Designing a minibinder against a Lacibacter lipocalin

A tyrosine on a short helix is the landmark of this site on a lipocalin family protein from Lacibacter. Leucines and an isoleucine lie nearby, and the site continues across a loop bearing an aspartate and a valine to a pair of glutamates. The binder is a helical miniprotein of 94 residues that faces this surface with its third and fourth helices.

Target sequence: MKKLLFCLFLLTAVFSCRKPQDTPALQNILTQGTWRISLLRNNGNNITYLYTGWQFTFNADKTMQVTDGVTTYNGTWTENPQGDTFELDISSTELELEYISKLWHNELLNPKQVLFHNDRNNPTQELQFTKL

Starting binder sequence: SEFERKLRAALEQAIAETKDPSRKATLERAKEIGMEGVKEAAESGDPTLKRNLEILLTQLLVFVEAYLETGDLLPVIAIGSAANKILALIEAAQ

Here is the predicted structure of the unmutated complex.
Amino acid sequence: MKKLLFCLFLLTAVFSCRKPQDTPALQNILTQGTWRISLLRNNGNNITYLYTGWQFTFNADKTMQVTDGVTTYNGTWTENPQGDTFELDISSTELELEYISKLWHNELLNPKQVLFHNDRNNPTQELQFTKL
Amino acid sequence: SEFERKLRAALEQAIAETKDPSRKATLERAKEIGMEGVKEAAESGDPTLKRNLEILLTQLLVFVEAYLETGDLLPVIAIGSAANKILALIEAAQ
Repeated sequence: MKKLLFCLFLLTAVFSCRKPQDTPALQNILTQGTWRISLLRNNGNNITYLYTGWQFTFNADKTMQVTDGVTTYNGTWTENPQGDTFELDISSTELELEYISKLWHNELLNPKQVLFHNDRNNPTQELQFTKL
Repeated sequence: SEFERKLRAALEQAIAETKDPSRKATLERAKEIGMEGVKEAAESGDPTLKRNLEILLTQLLVFVEAYLETGDLLPVIAIGSAANKILALIEAAQ
């Protein structure tokens, strides 16, 4: 009886001491500074040139601002609790914004560079942001 | 200016290499608007307008260069869109 309760307590302590590896890294990375698209590849085609001069700001309240230097568009960004998906929802008919306003999978996260794919196992699209 | 010469040359080359009448018309319109945008950026006393025109003109050049490299429709659509934005800025300043 006492050995079983002690084992249960140790298991609870182990779970309490675990650091959640699902703590969202994007919240700590993307909310710092402004960002540019440094790569967008679509079905083997590099279409990064569409985003020349575009700047992205991601706010802690999950709002975002995107500008082409002239017009500012508003949207939202979402990361799942596991920290492995990233979704942009930007309300605009601009071609550049329609390409990226969707769900992405996190592939590489660094303080100055973040890379996403459209599909984890068979990606046909790659999206990379680089910090300005 | 070197930028103005580069933009003009790129658009003239793109027009000359394009046979499709609809694409050619888009490129010719973009050349006219782009050259007017360069003039307005150079002459404007409004630093915001100057900056915004310079951004859009740089994008226009990048899109023309992408068209020259690929021959794809997508850069032509982007050229037309950039031209529309440049024109809107010029007209709003009047």

All structures and outcomes here come from computation, and none from experiment. Each step makes one substitution in the binder and compares it with the reference, meaning the best design so far.

Gain, loss or no change from A78I? A large predicted loss. The binder's Ala78, on helix 4, only grazes the target's Leu50, and with isoleucine there the complex can no longer be placed with confidence. A bigger hydrophobic side chain might seem a natural way to improve a faint contact, but the result suggests that there is little room here for a branched one.

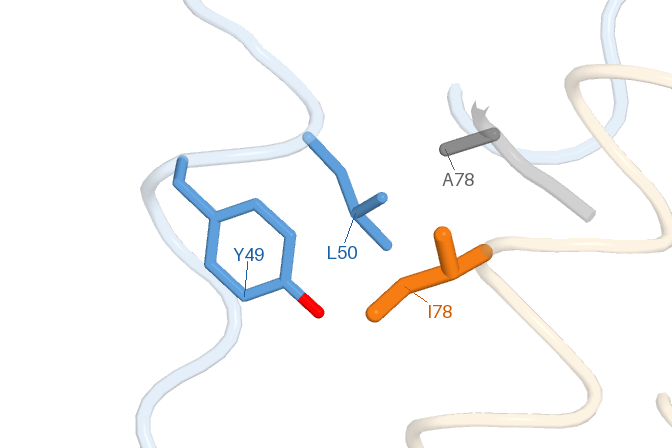
A78I beside the target's Tyr49 and Leu50, with the old side chain in gray, the new one in orange and target residues in blue. Only one of the repeated predictions is pictured each time, with dashes for its possible hydrogen bonds; the description keeps to bonds found in a majority of the models.

What verdict would you give L68I for binding the target? Neutral; predicted binding is about flat. Neither leucine nor isoleucine at this position on the binder's helix 3 keeps up any contact with the target. Exchanging similar side chains away from the interface seems to matter little, and the starting design remains the reference.

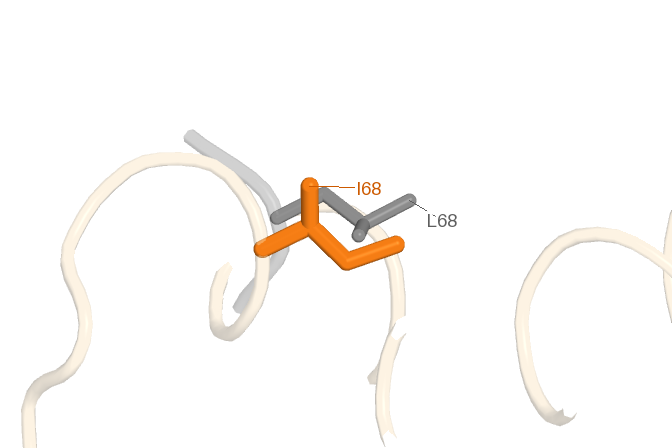
L68I, with no target residue near enough to be drawn.

Should K85N be considered a downgrade from the reference? Yes, a predicted downgrade. Lys85, on the binder's helix 4, forms salt bridges with the target's Asp68 and Glu94. Asparagine is shorter and uncharged, and it merely brushes Glu94. This acidic part of the target appears to reward a positive charge on a side chain long enough to reach it.

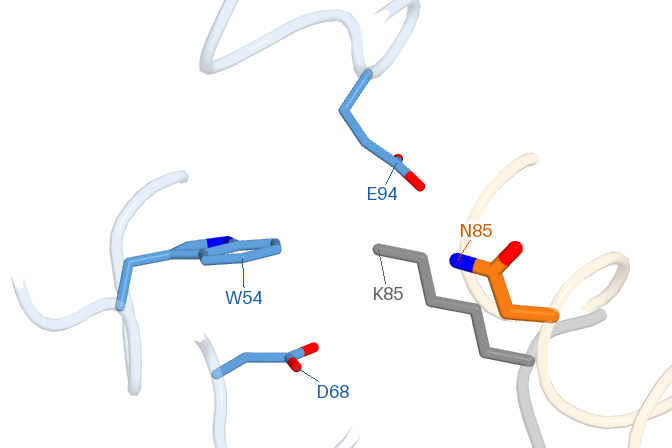
K85N with the target's Trp54, Asp68 and Glu94.

Could you say whether L56A is a favourable change for binding? No, it is predicted to be unfavourable. The binder's Leu56, on helix 3, rests against Val70 in the target's loop, whereas alanine makes no lasting contact. The salt bridge from the binder's Lys85 to the target's Glu94 also disappears. A lone methyl group is probably too short to cover the valine, though the lost salt bridge may share in the cost.

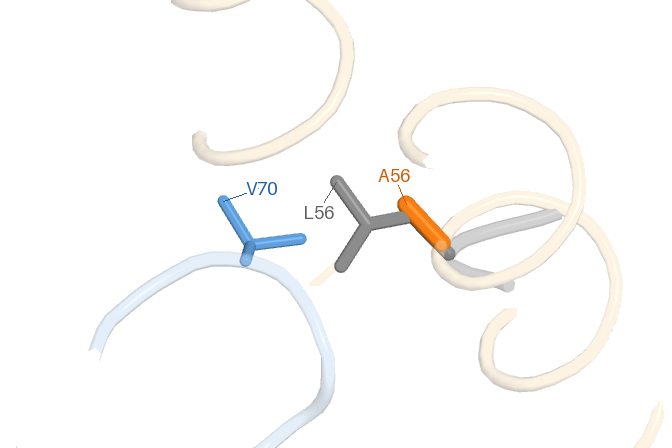
L56A with the target's Val70.

Does L56V make this a weaker binder of the target? Yes, a weaker one in the prediction. Valine keeps the hydrophobic character of leucine but is a carbon shorter, and it only skims the target's Val70. The binder's Leu74 picks up a contact with the target's Leu50, which does not make up the difference. Together with the alanine result, this suggests that position 56 needs reach.

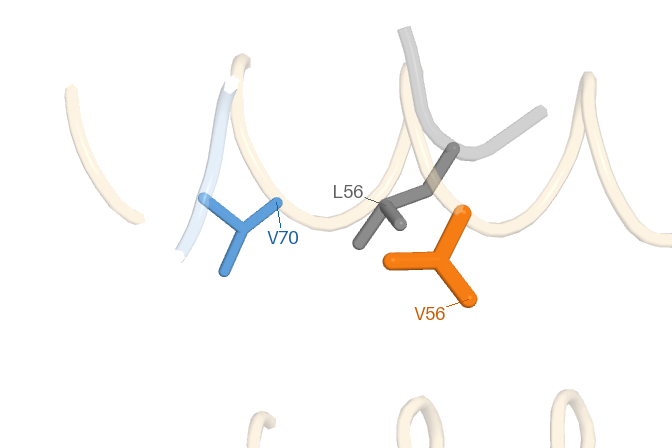
L56V with the target's Val70.

What does Q59L do to the strength of the complex? It is predicted to weaken it greatly. Gln59, on the binder's helix 3, lies against the target's Thr52 and makes a hydrogen bond to its backbone. The leucine variant yields no reliable binding arrangement. Leucine is of similar size but cannot form that bond, so a likely explanation is that it leaves the target's polar backbone without a partner.

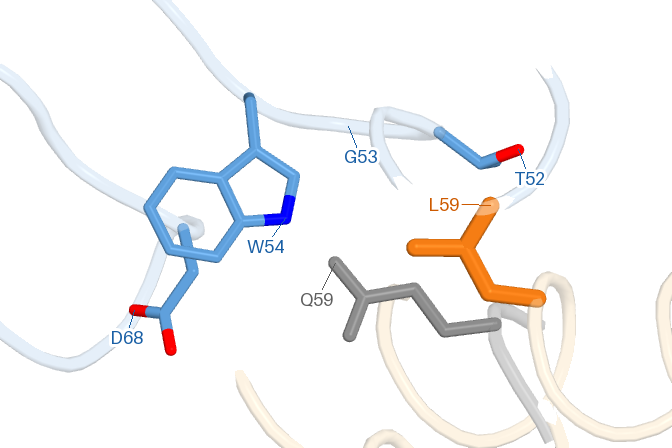
Q59L, laid onto the earlier design's pose, with the target's Thr52, Gly53, Trp54 and Asp68.

Is P75L a gain, a loss or no change? A loss, and a large one in the model. The binder's Pro75, on helix 4, sits against the target's Tyr49, and with leucine the way the proteins meet becomes uncertain. Proline offers a compact ring that fits well against aromatic side chains, and it also constrains the backbone. Either property could be what leucine fails to supply.

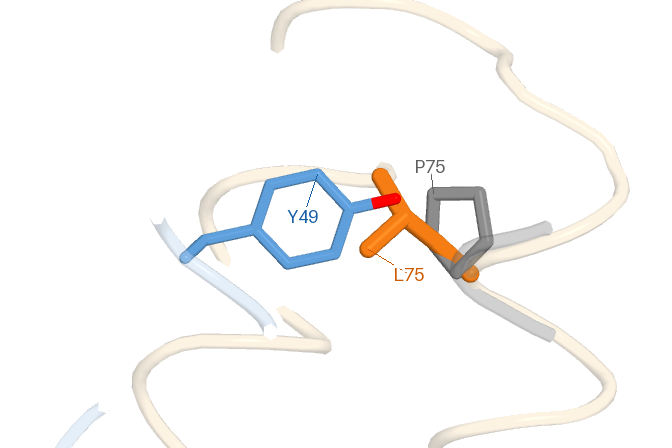
P75L, laid onto the earlier design's pose, with the target's Tyr49.

What is the verdict on A66V? Favourable; predicted binding goes up. Ala66, on the binder's helix 3, already touches the target's Tyr49, and valine keeps that contact while offering more hydrocarbon surface to the ring. A fuller fit against the tyrosine is a plausible reason for the gain, which comes even though the binder's Val62 loses its contact with the target's Thr52. A66V is carried forward in the new reference.

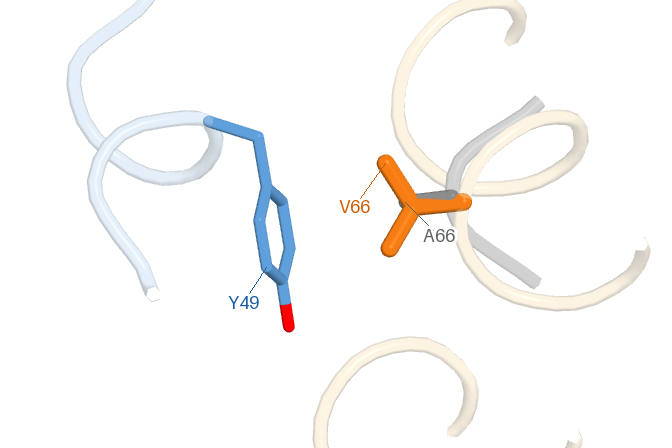
A66V with the target's Tyr49.

Would N52Y count as a downgrade from the reference? Yes, a steep downgrade in the prediction. The binder's Asn52, on helix 3, lies against the target's Val70. Tyrosine could in principle cover more of that valine, but the variant has no dependable docked structure. The ring may be too bulky for this spot beside the loop, although there are no modelled contacts to confirm that.

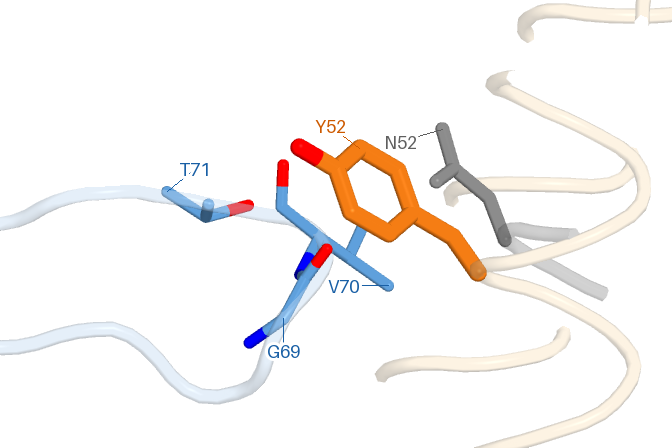
N52Y, laid onto the earlier design's pose, with the target's Gly69, Val70 and Thr71.

Is F63Q a favourable change for binding the target? No, it is computed to be strongly unfavourable. Phe63, on the binder's helix 3, presses against both Tyr49 and Leu50 of the target. Glutamine keeps only a faint touch on Tyr49 and loses Leu50. A broad aromatic ring suits this hydrophobic patch, and a thinner side chain with a polar tip probably leaves it poorly covered.

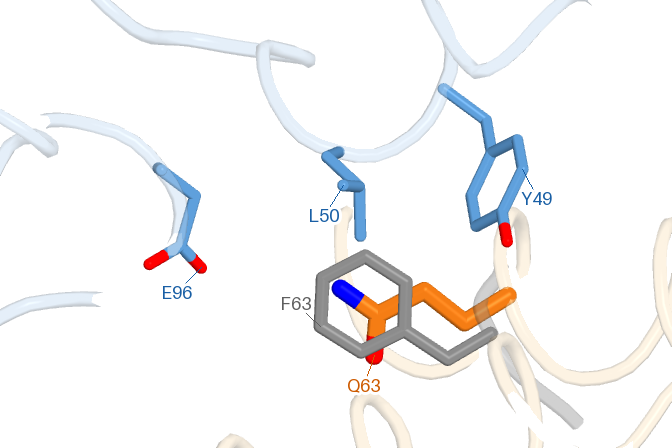
F63Q with the target's Tyr49, Leu50 and Glu96.

Might Q59W make the design a weaker binder? Yes, a much weaker one, as modelled. The binder's Gln59 makes a hydrogen bond to the backbone of the target's Thr52, and with tryptophan in its place no convincing complex emerges. Tryptophan does have a hydrogen bond donor, but it is fixed in a large, rigid ring system. Along with the leucine result, this points to a need for a flexible side chain with a polar end.

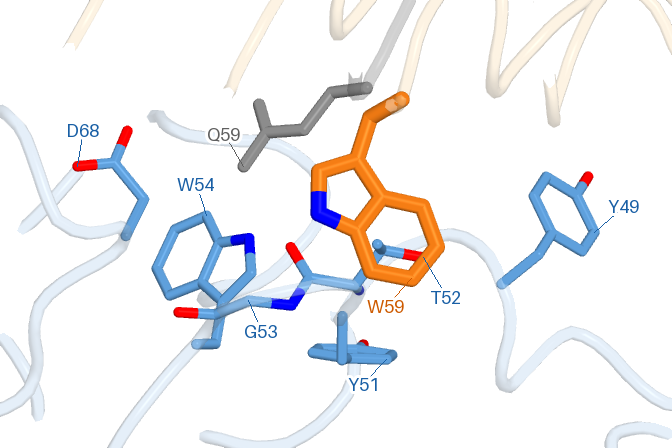
Q59W, laid onto the earlier design's pose, with nearby target residues including Tyr49, Thr52, Trp54 and Asp68.

How does L56Y affect the strength of the complex? It strengthens the predicted complex. Where the binder's Leu56 meets only the target's Val70, tyrosine lies against both Val70 and Asp68 and makes a hydrogen bond to the aspartate. The binder's Lys85 also gains a salt bridge to the target's Glu96. Tyrosine seems to suit a loop that is part hydrophobic and part charged, with a ring for the valine and a hydroxyl for the carboxylate. The reference now carries A66V/L56Y.

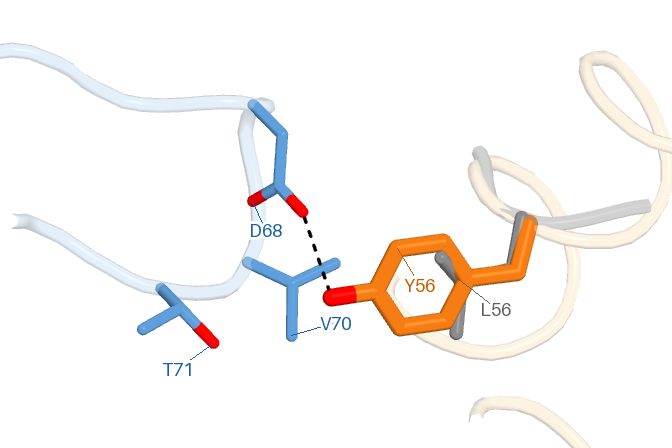
L56Y with the target's Asp68, Val70 and Thr71.

Gain, loss or no change from Q59R? Essentially no predicted change. The binder's Gln59 gives up its hydrogen bond to the backbone of the target's Thr52, and arginine forms a salt bridge with the target's Asp68 instead. Meanwhile the binder's Lys85 loses its link to Glu96 on the target. The exchange appears to even out, and it fits the idea that position 59 accepts a long, flexible polar side chain. The reference keeps glutamine.

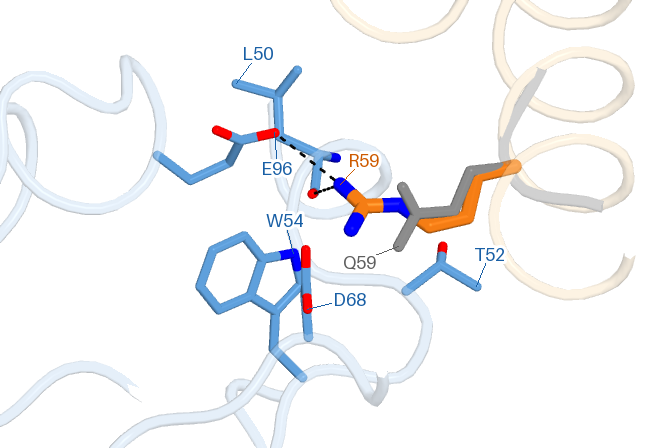
Q59R with the target's Leu50, Thr52, Trp54, Asp68 and Glu96.

What verdict would you give K85Y? Unfavourable; predicted binding drops sharply. In the reference, the binder's Lys85 pairs with the target's Glu94 and Glu96, and the tyrosine variant cannot be docked with any confidence. Like asparagine, tyrosine removes the positive charge, and it also brings a stiff ring. Both results suggest that a neutral polar group is a poor stand-in for lysine among these carboxylates.

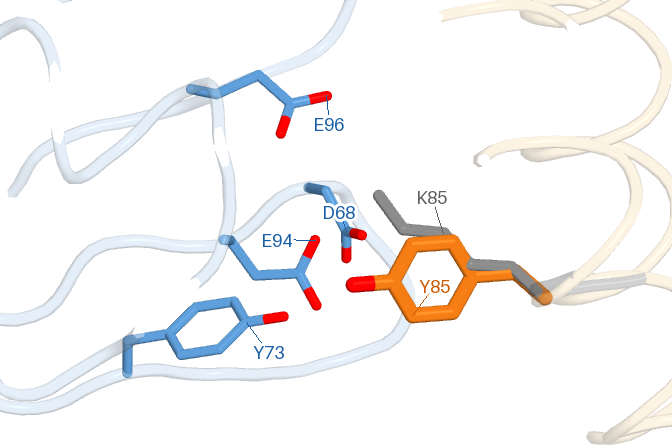
K85Y, laid onto the earlier design's pose, with the target's Asp68, Tyr73, Glu94 and Glu96.

Should the I77T variant be seen as a downgrade? No, the prediction makes it essentially a lateral move. Ile77, on the binder's helix 4, has only a glancing contact with the target's Leu95, and the same is true of threonine. So marginal a contact probably contributes little, which would explain why a smaller, more polar residue is tolerated. The substitution is not kept.

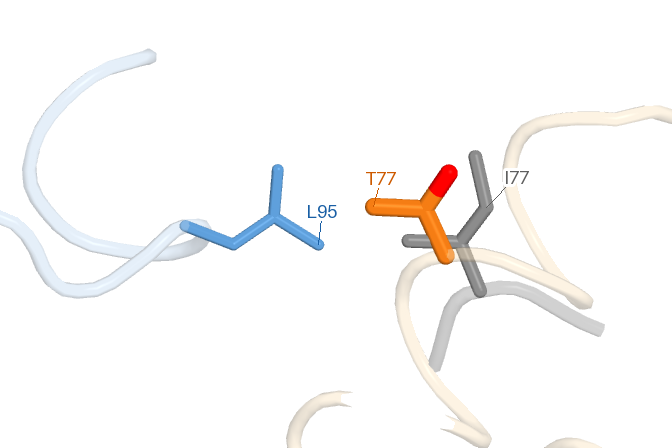
I77T with the target's Leu95.

Could you say whether Y56R is favourable for binding? It is predicted to be neutral, neither helpful nor harmful. Arginine still lies against the target's Val70, and it replaces the tyrosine's hydrogen bond to Asp68 with a salt bridge. Elsewhere, the binder's Gln59 loses its bond to the backbone of the target's Thr52, and the binder's Lys85 loses its pairing with Glu96. A long hydrocarbon stem with a charged tip seems able to do much the same job as a ring with a hydroxyl. Tyrosine stays in the reference.

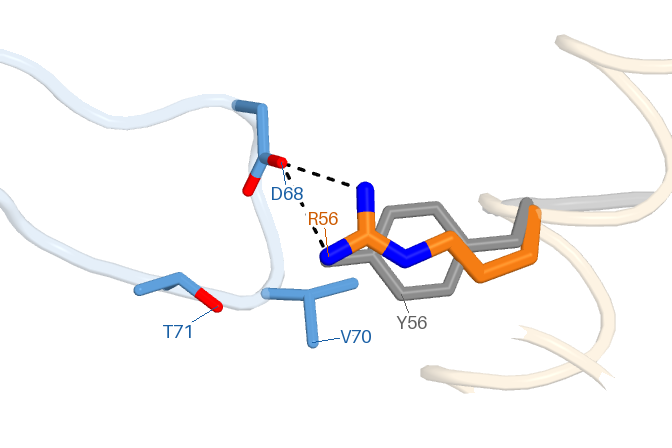
Y56R with the target's Asp68, Val70 and Thr71.

Does Y56V leave the design a weaker binder? Yes, it is expected to bind more weakly. Valine gives up the tyrosine's hold on the target's Asp68 and hardly reaches Val70, and the binder's Ile55 loses its own contact with Val70. The binder's Gln59 gains a hydrogen bond to the backbone of Asp68, and its Lys85 gains a salt bridge to the side chain, but these do not compensate. Once again a short residue at position 56 appears to leave the loop undercovered.

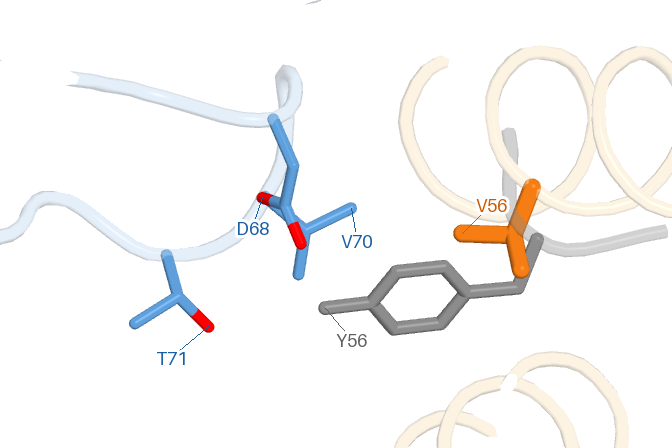
Y56V with the target's Asp68, Val70 and Thr71.

What does A82Q do to the strength of the complex? It strengthens it, according to the model. Neither alanine nor glutamine at this position on the binder's helix 4 holds a steady contact with the target, so direct contacts do not explain the gain. The differences lie elsewhere in the binder: Tyr56 adds a hydrogen bond to the target's Thr71, Gln59 adds one to the backbone of the target's Asp68, and Lys85 forms a salt bridge with that same aspartate. Glutamine may subtly shift its neighbours or the seating of the helices. A82Q joins the reference.

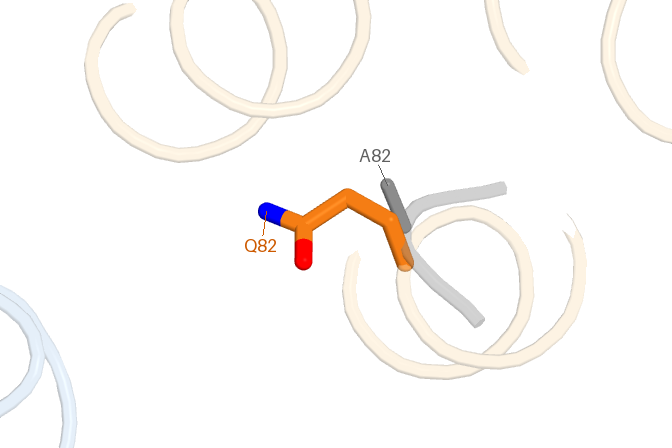
A82Q, with no target residue near enough to be drawn.

Does L89K bring a gain, a loss or no change? A large predicted loss. Leu89, on the binder's helix 4, just brushes the target's Val70, yet the lysine variant gives no trustworthy arrangement of the complex. That faint contact hardly accounts for so large an effect. Lysine may place a charge in hydrophobic surroundings or disturb the packing between the binder's own helices. Leucine is retained.

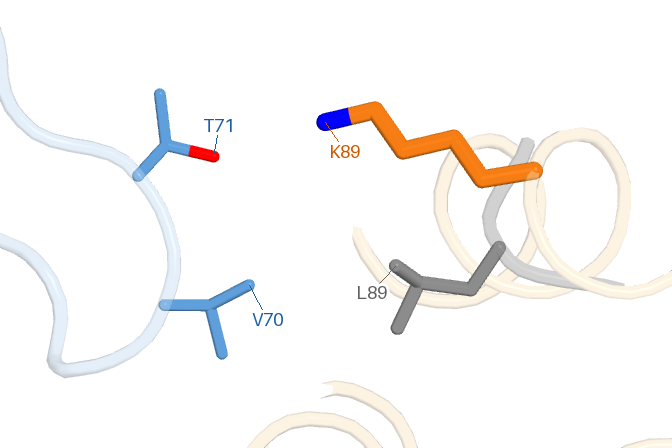
L89K, laid onto the earlier design's pose, with the target's Val70 and Thr71.

The best design overall is L56Y/A66V/A82Q. It is predicted to bind far better than the starting design, and its interface is modelled with confidence.

Final binder sequence: SEFERKLRAALEQAIAETKDPSRKATLERAKEIGMEGVKEAAESGDPTLKRNLEIYLTQLLVFVEVYLETGDLLPVIAIGSQANKILALIEAAQ

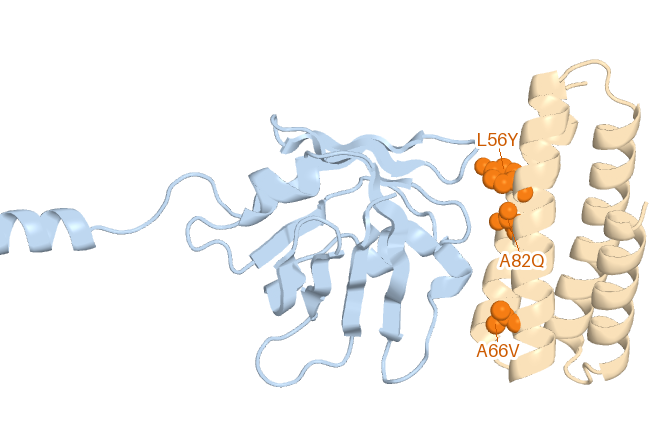
The whole final complex, with the target in pale blue, the binder in pale orange and the side chains that differ from the start as orange spheres.

What, then, does this target want from a binder? Around its Tyr49 and Leu50, the predictions favour closely fitted hydrophobic side chains: phenylalanine at binder position 63, valine at 66, proline at 75 and a small alanine at 78. The binder's Leu74 extends this surface to the target's Ile47, Leu95 and Tyr99, although no step tests it.

Along the target's loop from Asp68 to Thr71, the predictions favour a long side chain at binder position 56 that covers Val70 and offers a polar end to Asp68, with tyrosine and arginine doing about equally well. The binder's Arg51, Asn52 and Ile55 also line this loop. Position 59 is best served by a flexible polar residue, glutamine or arginine, and position 85 by a lysine that reaches the target's Asp68, Glu94 and Glu96. Glutamine at 82 helps in the model, apparently indirectly.

The predictions argue against shortening binder position 56, making 63 polar, putting leucine or tryptophan at 59, removing the charge at 85 and introducing one at 89. They also disfavour the larger residues tried at 52, 75 and 78. A faint contact is no guarantee that a position is free to change, since 77 tolerates its substitution while 78 and 89 do not.